Fitting a helical minibinder to a TetR/AcrR family regulator

A protein surface that mixes hydrocarbon with charge poses a double problem. Its nonpolar side chains reward a partner that covers them, while its charged and polar groups give up water at a cost unless they receive hydrogen bonds in return. The site considered here, on a TetR/AcrR family transcriptional regulator from a Chloroflexota bacterium, was a largely helical surface of this kind, with leucine, isoleucine and methionine lying near aspartate and arginine. The binder was a 76-residue miniprotein that approached it with two helices.

Target sequence: MVPTAAVTREQRKTARKEAILAAAQGVFAKKGFDGATIADIATAAGVASGTVYLYYESKIDLFAALNARLWEVFIGAMRNADVPPDVRGGTRARIHAVFATASKHRDLLRLVFLNPDPRTEVARRMSNTDEARVQPLVEILQGGMDAGVVRQADPAMLGRLINSLVIIALYQCFIQRDGEDVHAFEDTVIEMIVGALTPS

Starting binder sequence: SSRIKFFKEIIEIFKELKQEVEDEIEEIEDDDDDDDDDDDEDQIEFLKYLKKHLDFLIDFFKEQLEEEEEKEEEEE

Backbone model:
Amino acid sequence: MVPTAAVTREQRKTARKEAILAAAQGVFAKKGFDGATIADIATAAGVASGTVYLYYESKIDLFAALNARLWEVFIGAMRNADVPPDVRGGTRARIHAVFATASKHRDLLRLVFLNPDPRTEVARRMSNTDEARVQPLVEILQGGMDAGVVRQADPAMLGRLINSLVIIALYQCFIQRDGEDVHAFEDTVIEMIVGALTPS
Amino acid sequence: SSRIKFFKEIIEIFKELKQEVEDEIEEIEDDDDDDDDDDDEDQIEFLKYLKKHLDFLIDFFKEQLEEEEEKEEEEE
């Protein structure tokens, strides 16, 4: 298939946007948010600083895009996990996928969890991503309730529970403990979720 | 009462974690090094975000514990 000129221009724009974002990820991981500059990112992407500004208004916008990408990777890992239909097996498969993803992206996870940006903007963006993380969980939980394997409850409430448990566990495991005892953290989170989801 | 013991253990785990988060915030707030004010502020905001999640978890499991304790008393 030979792309049209318009499709080729859109493909080049998307590819450049992604290249800038990938370069930003590397620069942020190496220098931290405060240490990174747009000039560093432009150099790593092979473009002029002015070119970065065509796609991203600020360093904060680049970081927000990386944060959104990271959480999409977690959601994808959880959805694509090969899950048994029972609560324990399904929880184990999904939580293992989340922790494996966190291990693979440890430096970026640390960057996202600890990164400086304006206080109001951080709080606002984290609140927005919490809702986005909960919605796929609501769908999974509703399916489990319909099948009779998850206890009947408000699926939004159970989704918030799981999101909160995972956030706390990832912080403990990868930020405070620097990746020590990953399997123990996985097992603990799995047991807490199974306990909360299992019908009486 | 194994579910009661389970919920009590979870609540204590999160209370201890909450205390650790609160202690970390206090340590950062007591630091006199001015060069790192932006990093300190972002770290404090993230710790407050974690504390909000811990508060929710503690409240959730306290409610589950109360329901379980009432259920066992009525069944006796």

Every structure described here, and every gain, loss or lack of change, was estimated by computation rather than measured. Each trial made one or more replacements in the baseline, meaning the best binder so far, and was compared with it.

The first trial, Leu17Ile + Tyr49Glu + Leu50Phe, was predicted to be strongly deleterious. In the starting binder, Leu17 on the first helix lay against the target's Gln172. On the second helix, Tyr49 touched the target's Met126 and Ile167 and hydrogen-bonded to Asp130, while Leu50 rested on Ile168 and Tyr171. The variant could not be placed reliably on the target. A carboxylate near Asp130 was a plausible liability, but the trial could not apportion blame among the replacements, and none was kept.

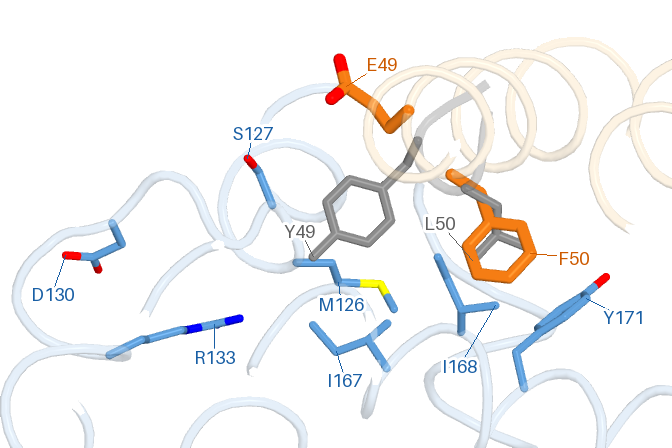
Tyr49Glu and Leu50Phe near the target's Asp130, Ile168 and Tyr171, with old side chains in gray, new ones in orange and target residues in blue. These views use one predicted model apiece and draw its polar contacts as dashes; the text goes by what most predictions agree on, which may be fewer bonds.

With Val21Phe, predicted affinity was much higher. The valine, on the binder's first helix, had made no consistent contact with the target, whereas phenylalanine reached the target's Tyr171. The larger ring probably bridged a gap and buried nonpolar surface that valine was too short to cover. Although the binder's Phe6 lost its contact with the target's Gly195, this variant became the baseline.

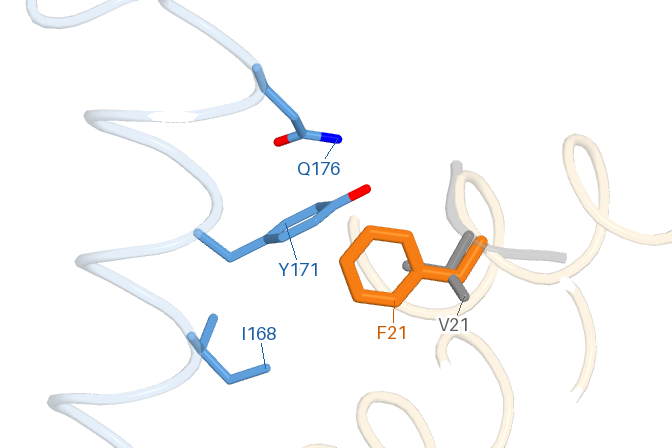
Val21Phe with the target's Ile168, Tyr171 and Gln176.

Ile13Met was predicted to be neutral. On the first helix, isoleucine had only grazed the target's Met192, and methionine settled against it more fully. Elsewhere, the binder's His53 lost its hydrogen bond to the target's Asp130. The two changes may have offset each other, and Ile13 was retained.

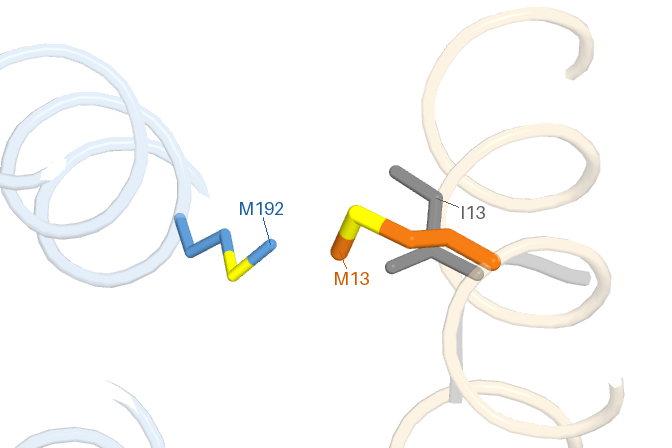
Ile13Met beside the target's Met192.

The predicted effect of Tyr49His was strongly negative. In this baseline the binder's tyrosine lay against the target's Met126 and Asp130 and formed hydrogen bonds with both Asp130 and Arg133, a role suited to a hydroxyl that can donate and accept. Histidine held no lasting contact, presumably because its shorter side chain could not reach the same partners. The binder also lost the contact of Phe46 with the target's Met126, and the hydrogen bonds from His53 to Asp130 and from Lys71 to Ser200. The tyrosine stayed.

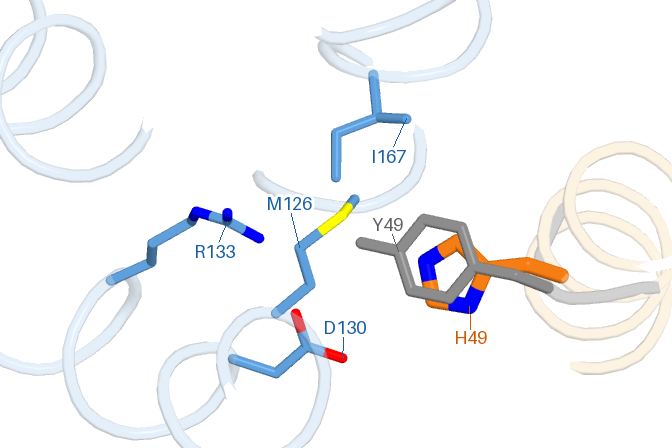
Tyr49His with the target's Met126, Asp130 and Arg133.

Tyr49Lys was predicted to destabilize the complex. A positive charge might have paired with the target's Asp130, but lysine made no persistent contact in place of those of tyrosine. The target's Arg133 may have repelled it, and a flexible chain offered no substitute for a rigid ring. The binder's Phe46 and His53 again lost their contacts with Met126 and Asp130, respectively, and its Asp38 came close to the like-charged Asp34 of the target. The baseline was unchanged.

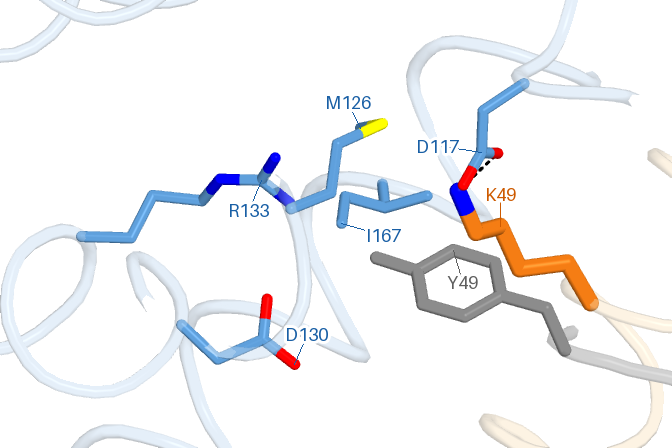
Tyr49Lys with the target's Asp117, Met126, Asp130 and Arg133.

Predicted affinity was lower with Phe21Leu. Where the binder's phenylalanine had pressed against the target's Tyr171, leucine merely brushed it. At the margins, the binder's Asp38 met the target's Pro118, and its Phe6 left Glu191. Taken with the original valine, the result suggested that position 21 needed the reach and broad face of a ring as well as nonpolar character. Phe21 was kept.

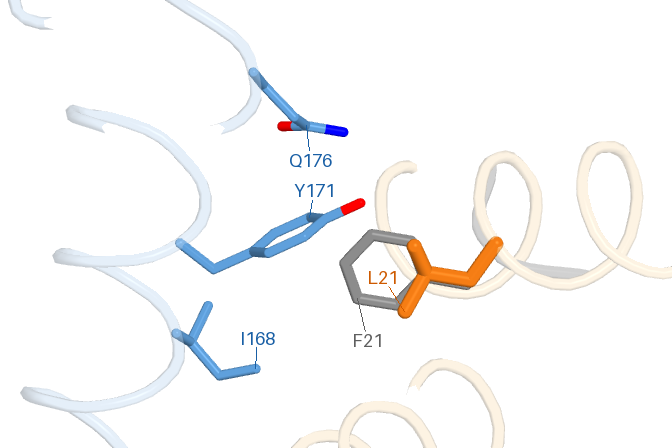
Phe21Leu with the target's Ile168, Tyr171 and Gln176.

Asp39Ser was predicted to be harmless, with no real gain. The aspartate, on the binder's second helix, had sat near the target's Asp34. Serine removed that pairing of like charges without forming a regular contact of its own, and the binder's Phe6 slipped off the target's Glu191. The repulsion had probably been weak, as is common between charges exposed to water. The replacement was not carried forward.

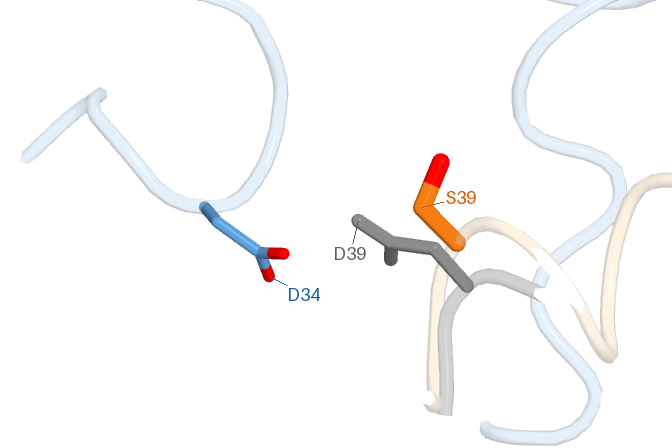
Asp39Ser and the target's Asp34.

For Phe61Leu, the predicted effect was large and negative. Phe61, on the binder's second helix, had rested on the target's Leu161, and with leucine no dependable binding arrangement emerged. The ring may have filled space that leucine could not, or braced the binder's own helices, but its modest contact with the target did not explain so large a loss. Phe61 remained.

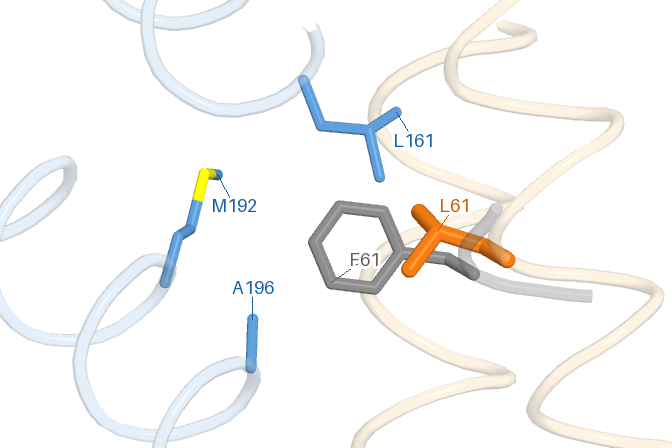
Phe61Leu with the target's Leu161, Met192 and Ala196.

Phe46Leu was predicted to stabilize the complex greatly. From the second helix, the phenylalanine had touched the target's Phe113, Met126 and Tyr171, and leucine kept Phe113 and Tyr171 while giving up Met126. The binder's Tyr49 also left Met126, and its Asp39 was no longer close to the target's Asp34. No new contact accounted for the gain, although the smaller side chain may have let the helix seat with less strain. This variant became the baseline.

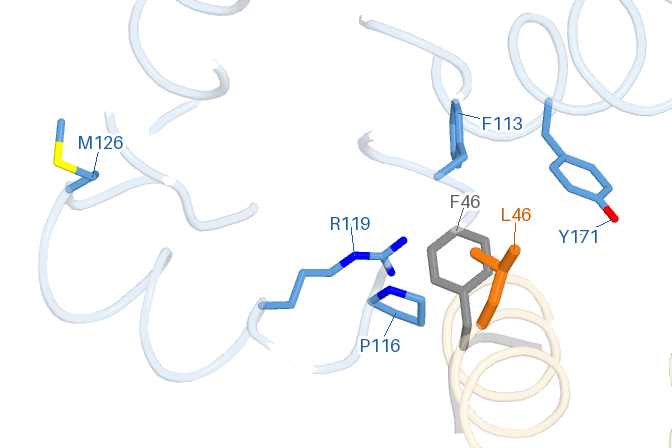
Phe46Leu with the target's Phe113, Met126 and Tyr171.

Tyr49Glu, this time alone, gave a much lower predicted affinity. The binder's tyrosine had been lying against the target's Asp130 and hydrogen-bonding to it and to Arg133, whereas glutamate made only glancing contact with the target's Ser127. It lacked both the ring and the hydrogen-bond donor, and Asp130 would be expected to repel it. The replacement was discarded, and the result suggested that it could have contributed to the loss in the first trial.

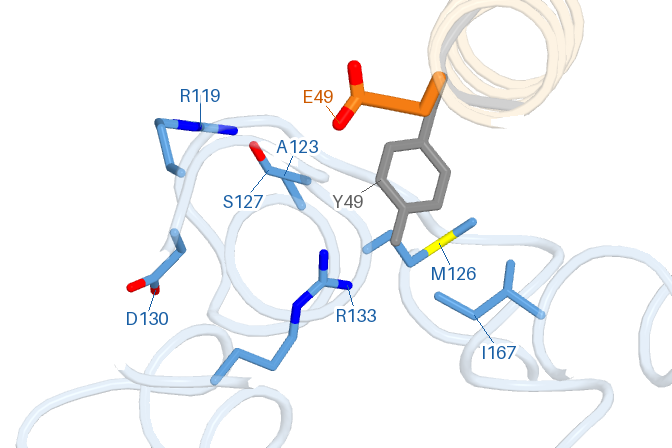
Tyr49Glu with the target's Ser127, Asp130 and Arg133.

Leu47Tyr was predicted to be harmful. Both the old and the new side chain, on the binder's second helix, only skimmed the target's Tyr171, so the contacts offered no clear cause. Bringing another aromatic ring near that tyrosine was evidently not sufficient for a gain, and Leu47 was left in place.

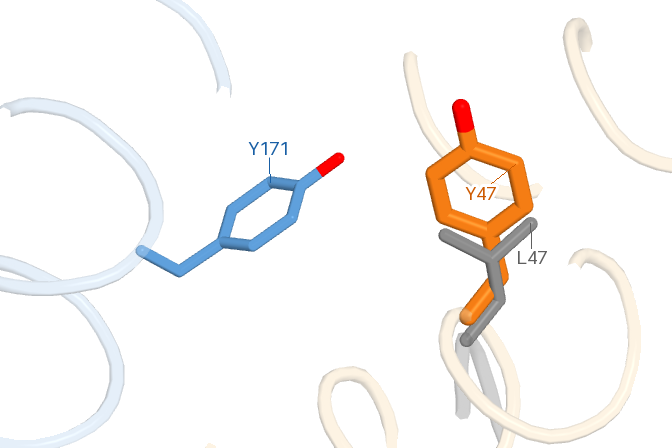
Leu47Tyr beside the target's Tyr171.

Together, Arg3Lys + Phe6Leu + Glu45Lys were predicted to be beneficial. At the start of the first helix, Arg3 had scarcely met the target's Gly195, while Lys3 hydrogen-bonded to the backbone of Gly195 and Thr198 and lay against Gly195 and Ser200. The binder's Phe6 had rested on the target's Glu191, which Leu6 touched only lightly, along with Gly195. On the second helix, Glu45 had grazed the target's Pro116, and Lys45 formed a salt bridge with Asp117.

The surroundings shifted too. The binder's Phe7, Gln43 and Tyr49 gained contacts with the target's Gly195, Arg110 and Pro116, respectively, the one from Gln43 being a hydrogen bond. The binder's Asp42 drew away from Pro116 and the like-charged Asp117, and its Leu46 left Phe113. Amino groups suit both backbone carbonyls and carboxylates, so either lysine could have helped, but no replacement was tested separately. All three entered the baseline.

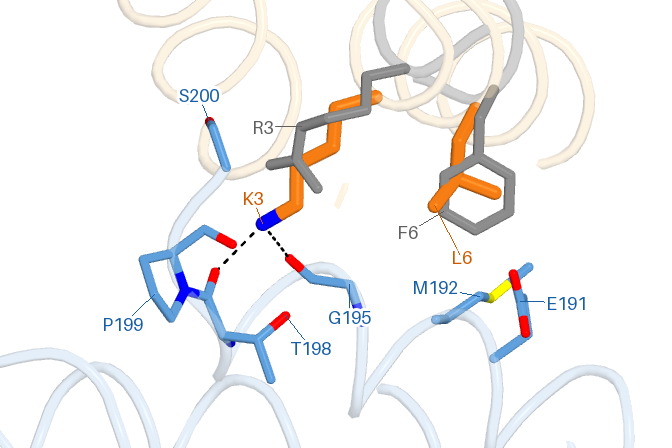
Arg3Lys and Phe6Leu with the target's Glu191, Gly195, Thr198 and Ser200.

Asp42Ser left predicted affinity essentially unchanged. By now this aspartate on the second helix had no stable contact with the target, and serine just reached the target's Leu114, while the binder's Tyr49 lost its contact with Pro116. With the acid already clear of the target's Asp117, there was probably little repulsion to relieve. Asp42 was retained.

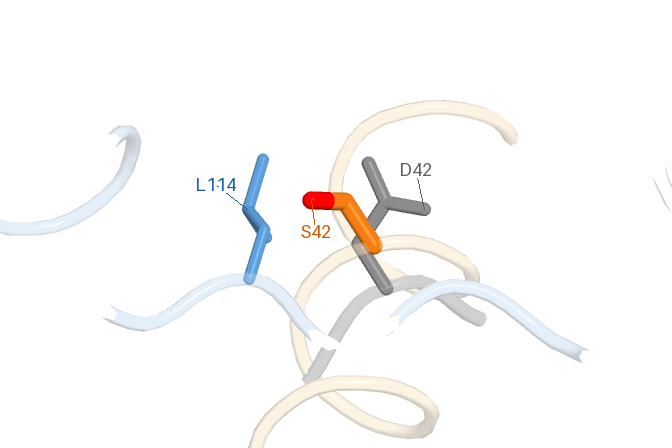
Asp42Ser and the target's Leu114.

Leu57Gln was predicted to be highly deleterious. Leu57, on the binder's second helix, had fitted against the target's Ser164 and Leu165, and the glutamine variant could not be positioned with confidence. The likely cause was the cost of burying an amide in largely nonpolar surroundings without adequate hydrogen-bond partners. The leucine stayed.

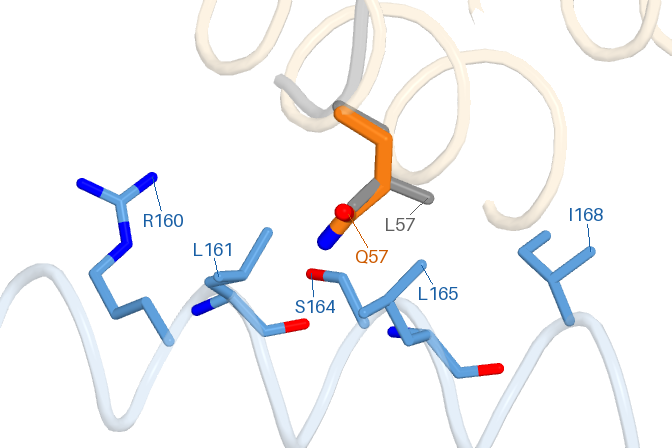
Leu57Gln, with the variant laid onto the earlier design's pose, near the target's Leu161, Ser164, Leu165 and Ile168.

Tyr49Trp + Phe61Ile + Lys71Leu was predicted to destabilize the complex severely. In the baseline, the binder's Tyr49 touched the target's Pro116 and Asp130 and hydrogen-bonded to Asp130 and Arg133, its Phe61 covered Leu161, and its Lys71 lightly met Ser200. The variant yielded no trustworthy placement. Tryptophan lacked the hydroxyl and isoleucine the ring at positions that had already been sensitive, but the individual effects could not be separated. None was adopted.

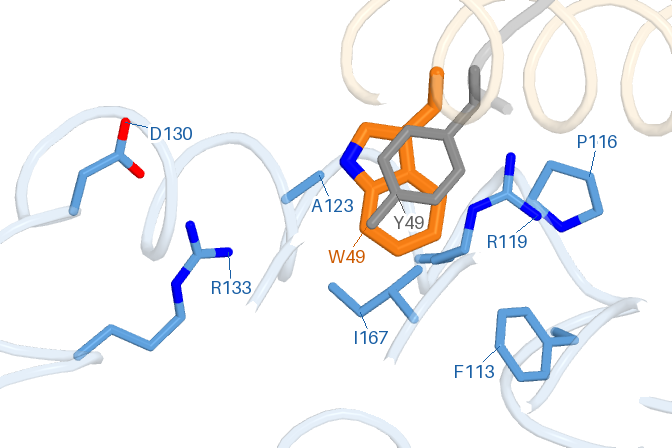
Tyr49Trp with the target's Pro116, Asp130 and Arg133.

When Phe61Leu was tried on the current baseline, predicted affinity was much lower. The binder's phenylalanine had still been seated on the target's Leu161, and the leucine variant once more had no well-defined position on the target. The intervening changes had apparently not relaxed the need for this ring, and it was kept.

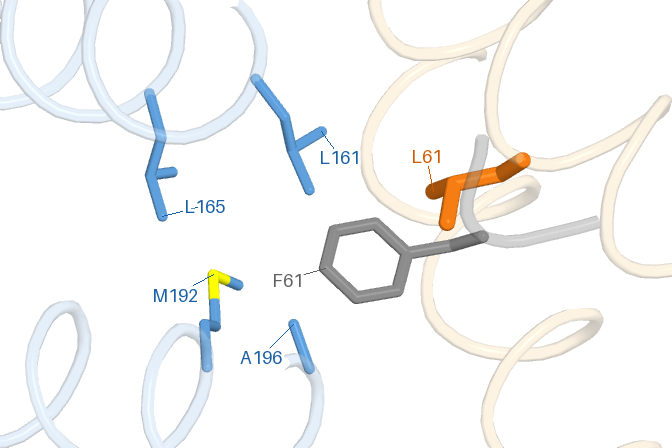
Phe61Leu with the target's Leu161, Leu165, Met192 and Ala196.

The best design overall therefore carried Arg3Lys + Phe6Leu + Val21Phe + Glu45Lys + Phe46Leu. Its predicted affinity was much higher than that of the starting binder, and its interface was modelled with confidence.

Final binder sequence: SSKIKLFKEIIEIFKELKQEFEDEIEEIEDDDDDDDDDDDEDQIKLLKYLKKHLDFLIDFFKEQLEEEEEKEEEEE

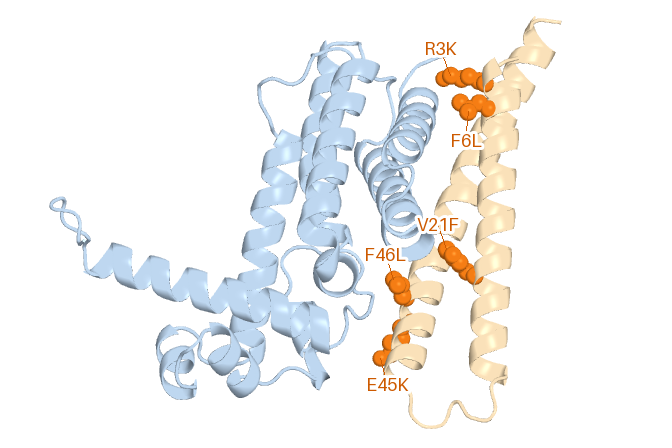
The whole final complex, with the target in pale blue, the binder in pale orange and the side chains that differ from the start as orange spheres.

The predictions favored a binder that covered the target's nonpolar surface with side chains of carefully matched size. Near the target's Tyr171, that meant phenylalanine at binder position 21 but the smaller leucine at 46. It also meant leucine at 57 against the target's Ser164 and Leu165, and phenylalanine at 61 against Leu161. The binder's Ile10, Phe14, Leu50, Leu54, Phe56 and Phe60 completed the modelled core over the target's Met157, Leu161, Leu165, Ile168 and Met192, although none was varied alone.

Among polar contacts, the predictions most clearly favored tyrosine at binder position 49, bridging the target's Asp130 and Arg133, with the untested His53 bonding to Asp130 and Ser164 nearby. Lysines at 3 and 45, facing the target's terminal loop and Asp117, were favored only as a group with Leu6. Methionine at 13 and serine at 39 or 42 brought no predicted benefit. The choices to avoid, on these computations, were histidine or a charged side chain at 49, a polar amide at 57, a smaller aliphatic residue at 21 or 61, and the added bulk of phenylalanine at 46 or tyrosine at 47.